# Mutating a minibinder against a DUF2203 protein

The target is a DUF2203 domain-containing protein from Myxococcota, possibly a single domain of it.

Target sequence: MRERHFSLAHVNAIVPDLAGRVNQLLQLHVHLRTMCRALVHEGVRISPEALARGETIEGESRARGRVAQARAVFDTVRETVIDIEKLGGELKDIEQGLVDFPSWLDGEREVLLCWRLGEHSVQWWHDLEAGFGGRQSVEGHAFAAERITRQ

Starting minibinder: DKKKKISIMYFLILFFFFYELAKELGDDDFRNNYLPSQFLSELPRYFSPEEQEEVLREFFRRLAR

Predicted starting complex, target first:
Amino acid sequence: MRERHFSLAHVNAIVPDLAGRVNQLLQLHVHLRTMCRALVHEGVRISPEALARGETIEGESRARGRVAQARAVFDTVRETVIDIEKLGGELKDIEQGLVDFPSWLDGEREVLLCWRLGEHSVQWWHDLEAGFGGRQSVEGHAFAAERITRQ
Amino acid sequence: DKKKKISIMYFLILFFFFYELAKELGDDDFRNNYLPSQFLSELPRYFSPEEQEEVLREFFRRLAR
């Protein structure tokens, strides 16, 4: 069970800020991939250790300035992911721009409200294990930040 | 610095970024041997045993696609 849950209205109020951040993330992701591809082509062995932890890279002397740029872009990607998660979003796919938010379907069932970059509001939900392919319309249901407690 | 919490989703995104890059470049040894080995060795640095089980479940679910 997640620690924080959202009503549909709450998530929809977040969407404008979320969309901006996810769009930025997608652009940074594409940029980083292009940079890393070029570096590998030059014989610089790019890895998570090199980008995430700043470890020495085989072949780095050929492209120190560009390796530094790739690290800076990677740091910005990391910060952007963290910011999305601070908004309460569970980032599921960068390339598709998929972000989920935990909610209580009709106040009783823990589900995920599902948003994709380009959608102006949250219109879909799915079960915790169903993923994007199992999206169902939010119409006809309430989505609550607080669970209904029955005595 | 202090133990900083890294989300499971961020960790998986990082792995699959390099996985897909290596796939595009045809570097199968990096993609299939080096990268998974590094991914697994890094789990204890960031995650409790319970969290590691969740990460591995998601990791293999995504790999099977």

All structures and binding outcomes here come from prediction, and none was measured.

## Arg45→Glu

With Arg45→Glu in the binder's second helix, predicted binding was unchanged. Arg45 had sat near a like charge, the target's Arg53. Glutamate removed that potential repulsion but found no stable partner. The starting design remained the reference, the best design so far against which each variant was compared.

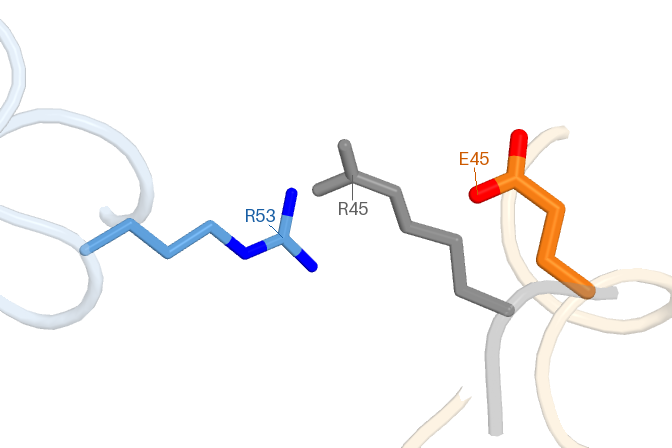
Arg45→Glu beside the target's Arg53, with the old side chain gray, the new one orange and target residues blue. Each close-up shows one of several predicted models, with close polar atoms joined by dashes; a bond that most other predictions lack is treated as absent in the text.

## Tyr10→Phe and Leu25→Phe

The variant with Tyr10→Phe and Leu25→Phe, both in the first helix, scored about level with the reference and was not kept. Phe10 preserved tyrosine's packing against the target's Arg78 and Val81 and added Phe74. Phe25 still met the target's Val40 and also reached Arg37 and His41. The binder's Glu20, however, lost a backbone hydrogen bond to the target's Arg33, and the extra packing brought no net gain.

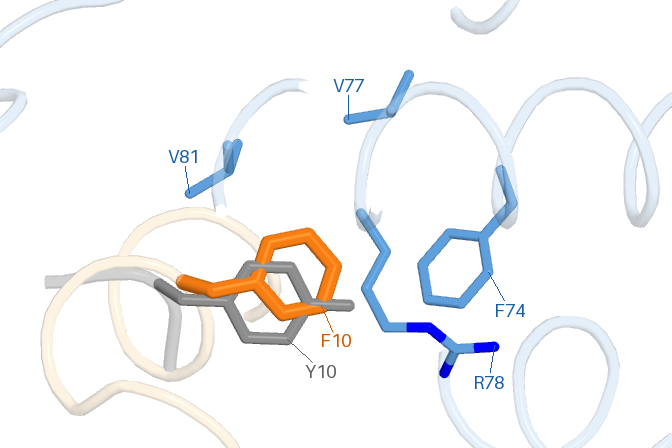
Tyr10→Phe with the target's Phe74, Val77, Arg78 and Val81.

## Phe18→Asn

Predicted binding was much weaker after Phe18→Asn in the first helix. The phenylalanine had rested against the target's Ile46, Ser47, Pro48 and Leu51, and the variant could not be placed on the target with confidence. A small polar amide was probably a poor cover for this largely nonpolar patch.

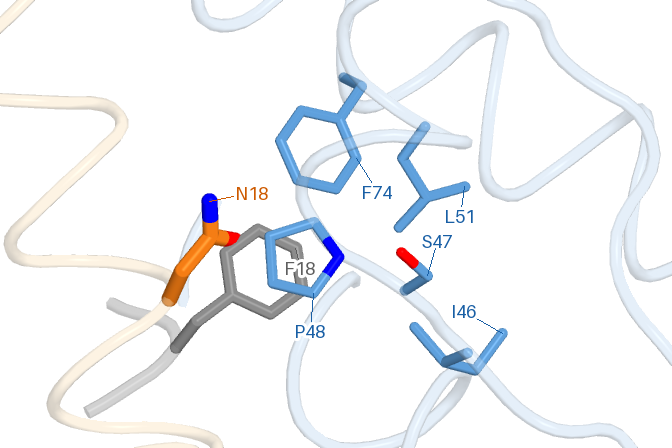
Phe18→Asn with the target's Ile46, Ser47, Pro48, Leu51 and Phe74.

## Phe30→Asp

Phe30→Asp, in the second helix, came out behind in the prediction. The ring had lain against the target's Ser47, whereas aspartate held no lasting contact, and the binder shifted. Its Tyr34 traded a hydrogen bond to the target's Glu49 for one to the Ile46 backbone, and its Leu35 left the target's Pro48. The ring may have helped to seat this helix.

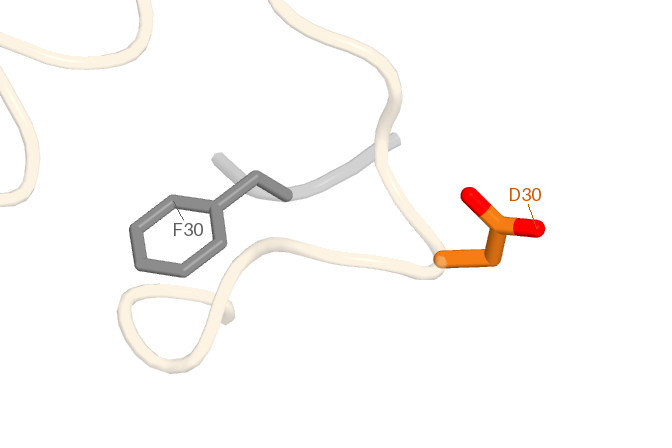
Phe30→Asp, with the old binder laid onto the new pose and no target residue near enough to draw.

## Tyr34→Trp

The modelled interface deteriorated with Tyr34→Trp in the second helix. Tyrosine had both packed against the target's Glu49 and hydrogen-bonded to it, while the tryptophan variant gave no reliable binding arrangement. The bulkier indole, which lacks the hydroxyl, may have been unable to reproduce that fit.

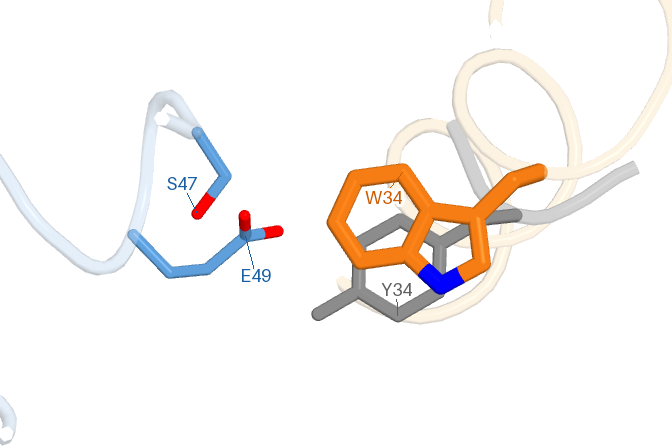
Tyr34→Trp with the target's Ser47 and Glu49.

## Phe18→Tyr and Leu21→Met

Together, Phe18→Tyr and Leu21→Met in the first helix greatly reduced predicted binding. Phe18 had covered the target's patch around Ile46 and Leu51, and Leu21 had leaned on the target's Arg37. The variant's placement was too uncertain to interpret. A hydroxyl in a nonpolar patch could be costly, but the effects of the two mutations could not be separated.

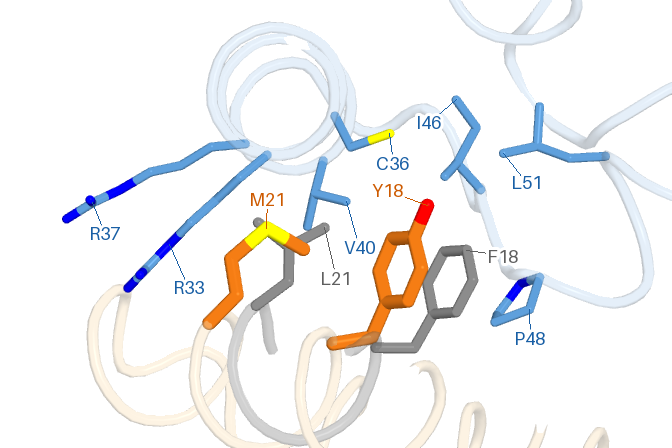
Phe18→Tyr and Leu21→Met with the target's Arg33, Cys36, Arg37, Val40, Ile46, Pro48 and Leu51.

## Asp1→Met and Arg45→Glu

Predicted binding was stronger when Asp1→Met, at the binder's N-terminus, accompanied Arg45→Glu. Neither new residue held a steady contact, although the like-charge pairing with the target's Arg53 was gone. Elsewhere, the binder's Met9 settled against the target's Glu85, Glu90 and Leu91, while its Leu21 left the target's Arg37.

Because Arg45→Glu alone had been neutral, the gain seemed to need Met1, alone or in combination, for reasons the contacts did not reveal. This variant became the reference.

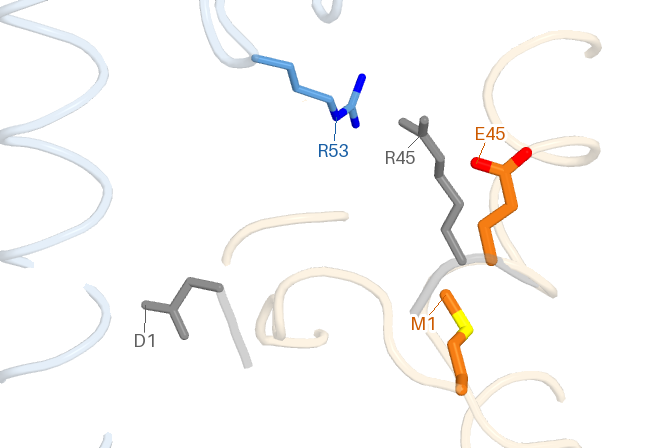
Arg45→Glu and Asp1→Met, with the target's Arg53 drawn.

## Glu42→Leu

Glu42→Leu, in the second helix, scored above the reference. Glutamate had formed a salt bridge with the target's Arg53 but also sat close to its negatively charged Glu49. Leucine instead packed against the target's Pro48, Glu49 and Ala52, and nonpolar contact without the repulsion plausibly outweighed the lost bridge. Farther off, the binder's Lys4 gained a salt bridge to the target's Asp75. Leu42 was carried forward into the new reference.

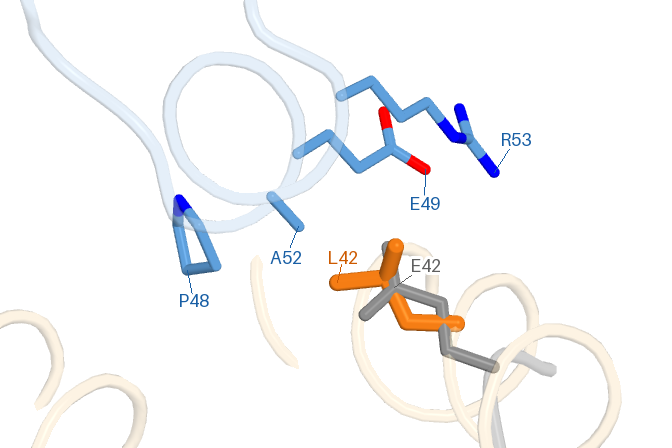
Glu42→Leu with the target's Pro48, Glu49, Ala52 and Arg53.

## Leu14→Tyr

With Leu14→Tyr in the first helix, the modelled interface deteriorated sharply. Leucine had touched the target's Phe74, and tyrosine kept that contact and added Pro48. Yet the binder's Lys4 lost its bridge to the target's Asp75, and its Met9 moved from the target's Glu85 and Glu90 toward Lys92. The larger, more polar side chain may have disturbed the seating of the helix.

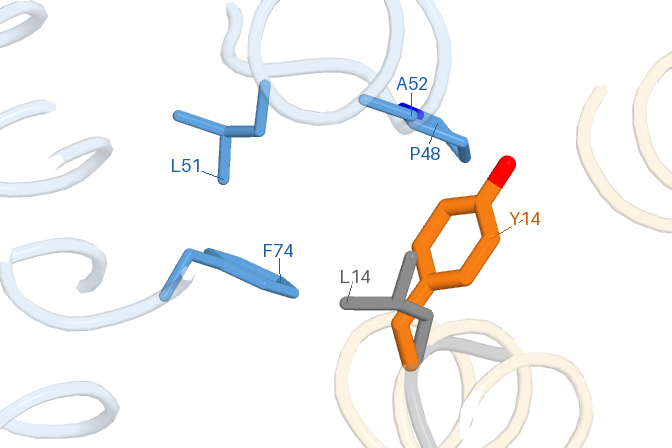
Leu14→Tyr with the target's Pro48, Leu51, Ala52 and Phe74.

## Leu42→Lys and Arg65→Tyr

Pairing Leu42→Lys with the C-terminal mutation Arg65→Tyr put the variant far behind in the prediction. Lys42 gave up leucine's packing on the target's Pro48, Glu49 and Ala52 and only grazed Arg53, a like charge. Tyr65 lost arginine's salt bridge to the target's Asp93 and merely brushed Ala130 and Gly131. Either loss, or both, could have been responsible.

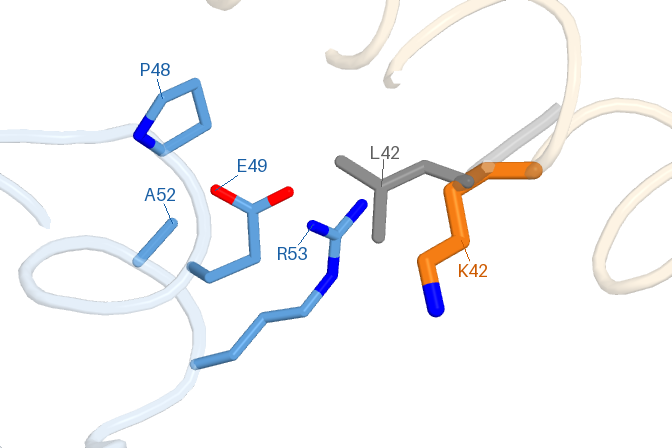
Leu42→Lys with the target's Pro48, Glu49, Ala52 and Arg53.

## Phe17→His

Phe17→His, in the first helix, left predicted binding essentially unchanged. Phenylalanine had nestled among the target's His29, Leu32, Arg33, Cys36 and Phe74, of which the smaller, more polar histidine retained only Arg33. New packing by the binder's Ile6 on the target's Phe74 and Arg78 may have compensated, although the binder's Met9 also lost its contacts. The reference kept Phe17.

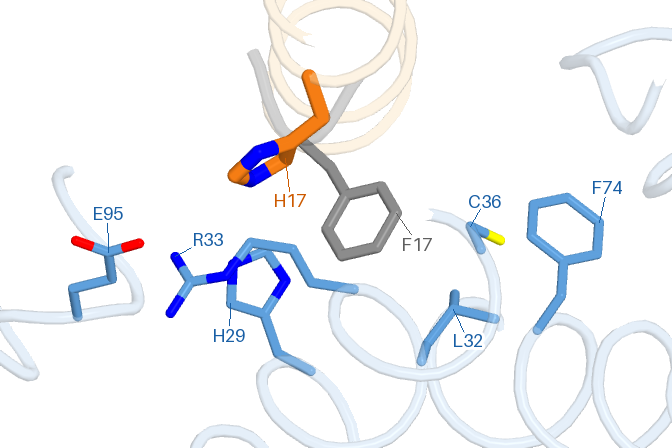
Phe17→His with the target's His29, Leu32, Arg33, Cys36, Phe74 and Glu95.

## Gln38→His

The second-helix mutation Gln38→His scored far below the reference. Glutamine had packed against the target's Glu49 and hydrogen-bonded to its backbone. Histidine also packed and bonded to Glu49, though no longer through the backbone. The binder lost links from Ser41 to the target's Arg53, from Phe30 to the target's Arg45 and from Lys4 to the target's Asp75. The rigid ring may have imposed a less favorable geometry, but the local change hardly explained so large a drop.

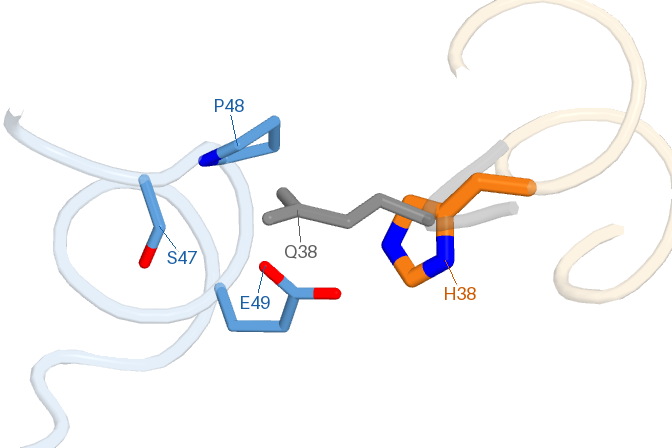
Gln38→His with the target's Ser47, Pro48 and Glu49.

## Leu21→Trp

Predicted binding was greatly reduced by Leu21→Trp in the first helix. Leucine had fitted against the target's Cys36 and Arg37. Tryptophan kept Cys36 but left Arg37 for the target's Val40 and Arg45, and the neighboring binder residue Glu20 lost its hydrogen bond to the target's Arg33 backbone. The indole was probably too bulky for the place leucine had occupied.

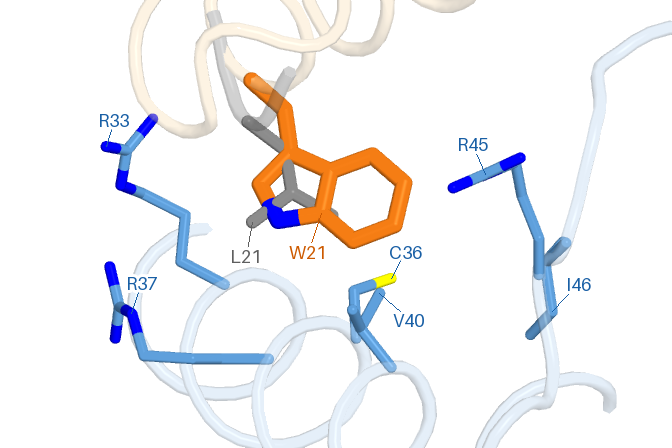
Leu21→Trp with the target's Arg33, Cys36, Arg37, Val40, Arg45 and Ile46.

## Met9→Leu and Glu24→Gln

Met9→Leu and Glu24→Gln, near opposite ends of the first helix, together made predicted binding much weaker. Met9 had lain against the target's Glu85, Glu90 and Leu91, and Glu24 had formed salt bridges with the target's Arg33 and Arg37. No trustworthy arrangement emerged for the variant. Removing the charge that paired with those arginines was a plausible cause, but Leu9 could equally have contributed.

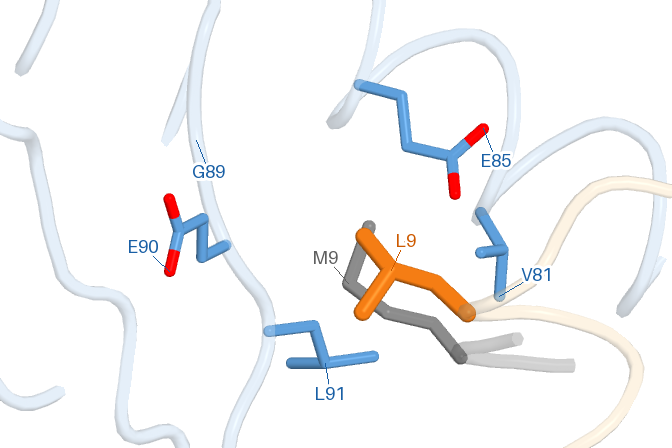
Met9→Leu with the target's Val81, Glu85, Gly89, Glu90 and Leu91.

## Met9→Gln

The modelled interface improved with Met9→Gln. Of methionine's target partners, Glu85, Glu90 and Leu91, glutamine kept only Glu85, while the binder's Phe30 regained its packing on the target's Ser47. A polar amide may have suited these acidic surroundings better than a hydrophobic side chain, although no new hydrogen bond appeared to support that reading. The variant took over as the reference.

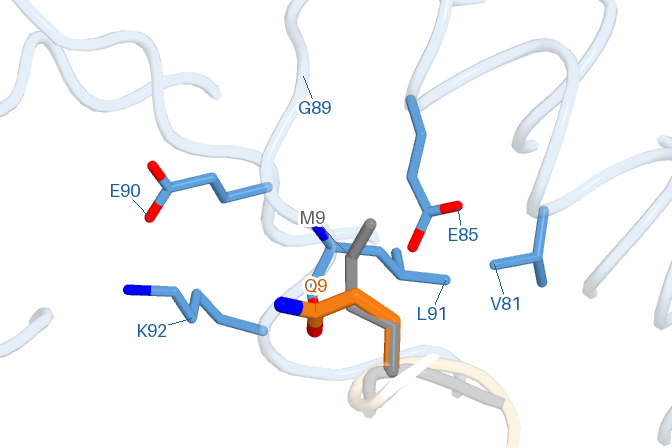
Met9→Gln with the target's Val81, Glu85, Gly89, Glu90, Leu91 and Lys92.

## Phe17→Tyr

Phe17→Tyr came out far behind in the prediction. Tyrosine packed against the target's Arg33 and hydrogen-bonded to its backbone, but lost phenylalanine's contacts with His29, Leu32, Cys36 and Phe74. The binder's Phe18 also came off the target's Phe74. Histidine had shed the same contacts at position 17 without penalty, so the trouble was perhaps tyrosine's extra length rather than polarity or lost packing alone.

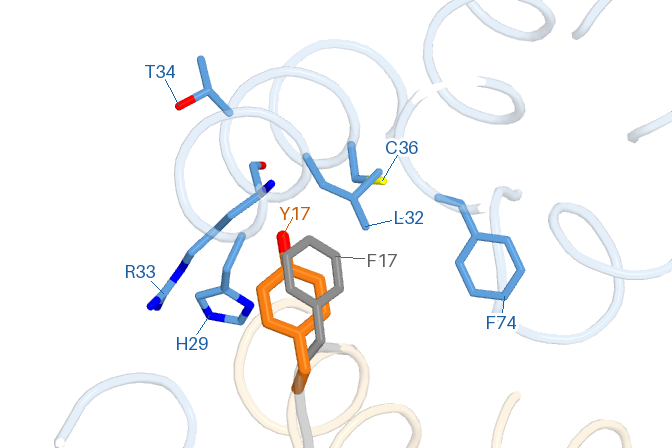
Phe17→Tyr with the target's His29, Leu32, Arg33, Thr34, Cys36 and Phe74.

## Arg61→Lys

After Arg61→Lys in the third helix, predicted binding was weaker. Arginine had sat near a like charge, the target's Lys92, whereas lysine formed a salt bridge with the target's Glu129 and a hydrogen bond to the Leu128 backbone. These attractive local contacts did not explain the decline. Distant losses may have mattered more: the binder's Lys4 left the target's Asp75 and Arg78, and its Phe18 left the target's Ser47.

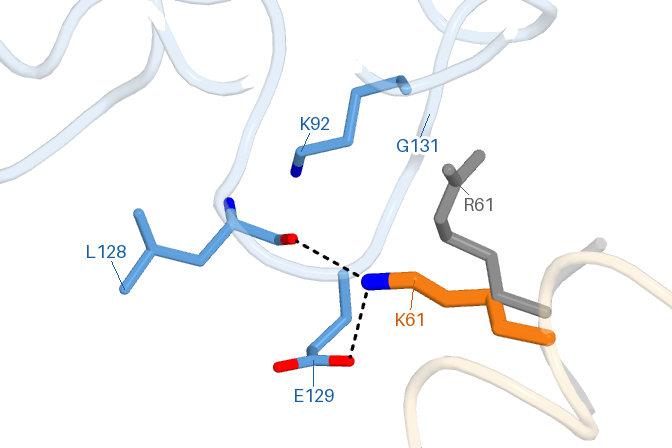
Arg61→Lys with the target's Lys92, Leu128, Glu129 and Gly131.

## Lys4→Glu

Lys4→Glu, in the N-terminal loop, scored below the reference. Lysine had formed a salt bridge with the target's Asp75 and packed against Arg78 despite their like charges. Glutamate engaged neither, possibly because Asp75 repelled it. The binder's Phe15 also lost the target's Pro48, and its Phe18 and Phe30 lost the target's Ser47.

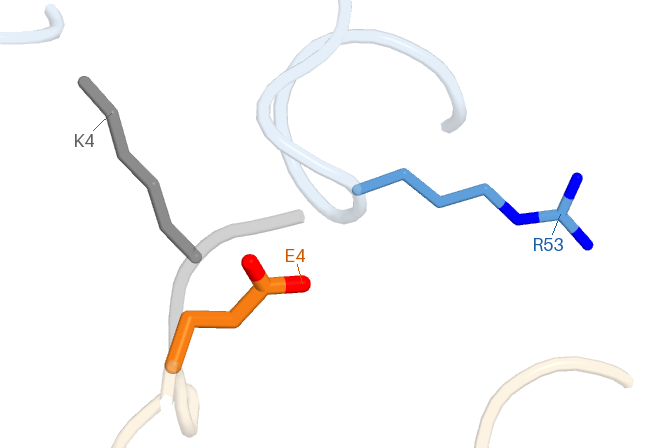
Lys4→Glu, with the old binder laid onto the new pose and the target's Arg53 drawn.

## What the predictions favor for this target

The best design carried Asp1→Met, Met9→Gln, Glu42→Leu and Arg45→Glu. It scored far above the starting design, and its interface was predicted with confidence.

Final sequence: MKKKKISIQYFLILFFFFYELAKELGDDDFRNNYLPSQFLSLLPEYFSPEEQEEVLREFFRRLAR

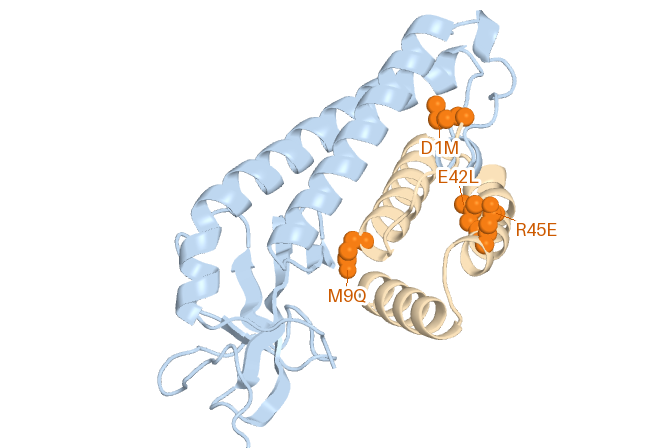
The whole final complex, with the target pale blue, the binder pale orange and side chains that differ from the start as orange spheres.

The predictions favored a closely fitted hydrophobic face on the binder's first helix. Phe18 covered the target's Ile46, Pro48 and Leu51, Leu14 met its Phe74, and Leu21 met its Cys36 and Arg37. Phe17 occupied the site around the target's Leu32 and Cys36, where histidine was also tolerated. On the second helix, the favored residues were Phe30 against the target's Ser47, Tyr34 rather than tryptophan, Gln38 at the target's Glu49 backbone, and nonpolar Leu42 against its Pro48 and Ala52.

Around this core, the predictions favored polar and complementary charged side chains. The binder's Gln9 lay beside the target's Glu85, and its Lys4 paired with the target's Asp75. Further salt bridges ran from the binder's Glu24 to the target's Arg33 and Arg37, from Glu45 to the target's Arg53, and from Arg65 to the target's Asp93, although none of these was shown to help on its own. Arginine was preferred to lysine at binder position 61.

The predictions argued against larger aromatics at binder positions 14, 17 and 21, small polar or charged replacements for Phe18 and Phe30, histidine at position 38, and a negative charge at position 4. Added contacts at a mutated residue counted for little when the rest of the modelled interface loosened.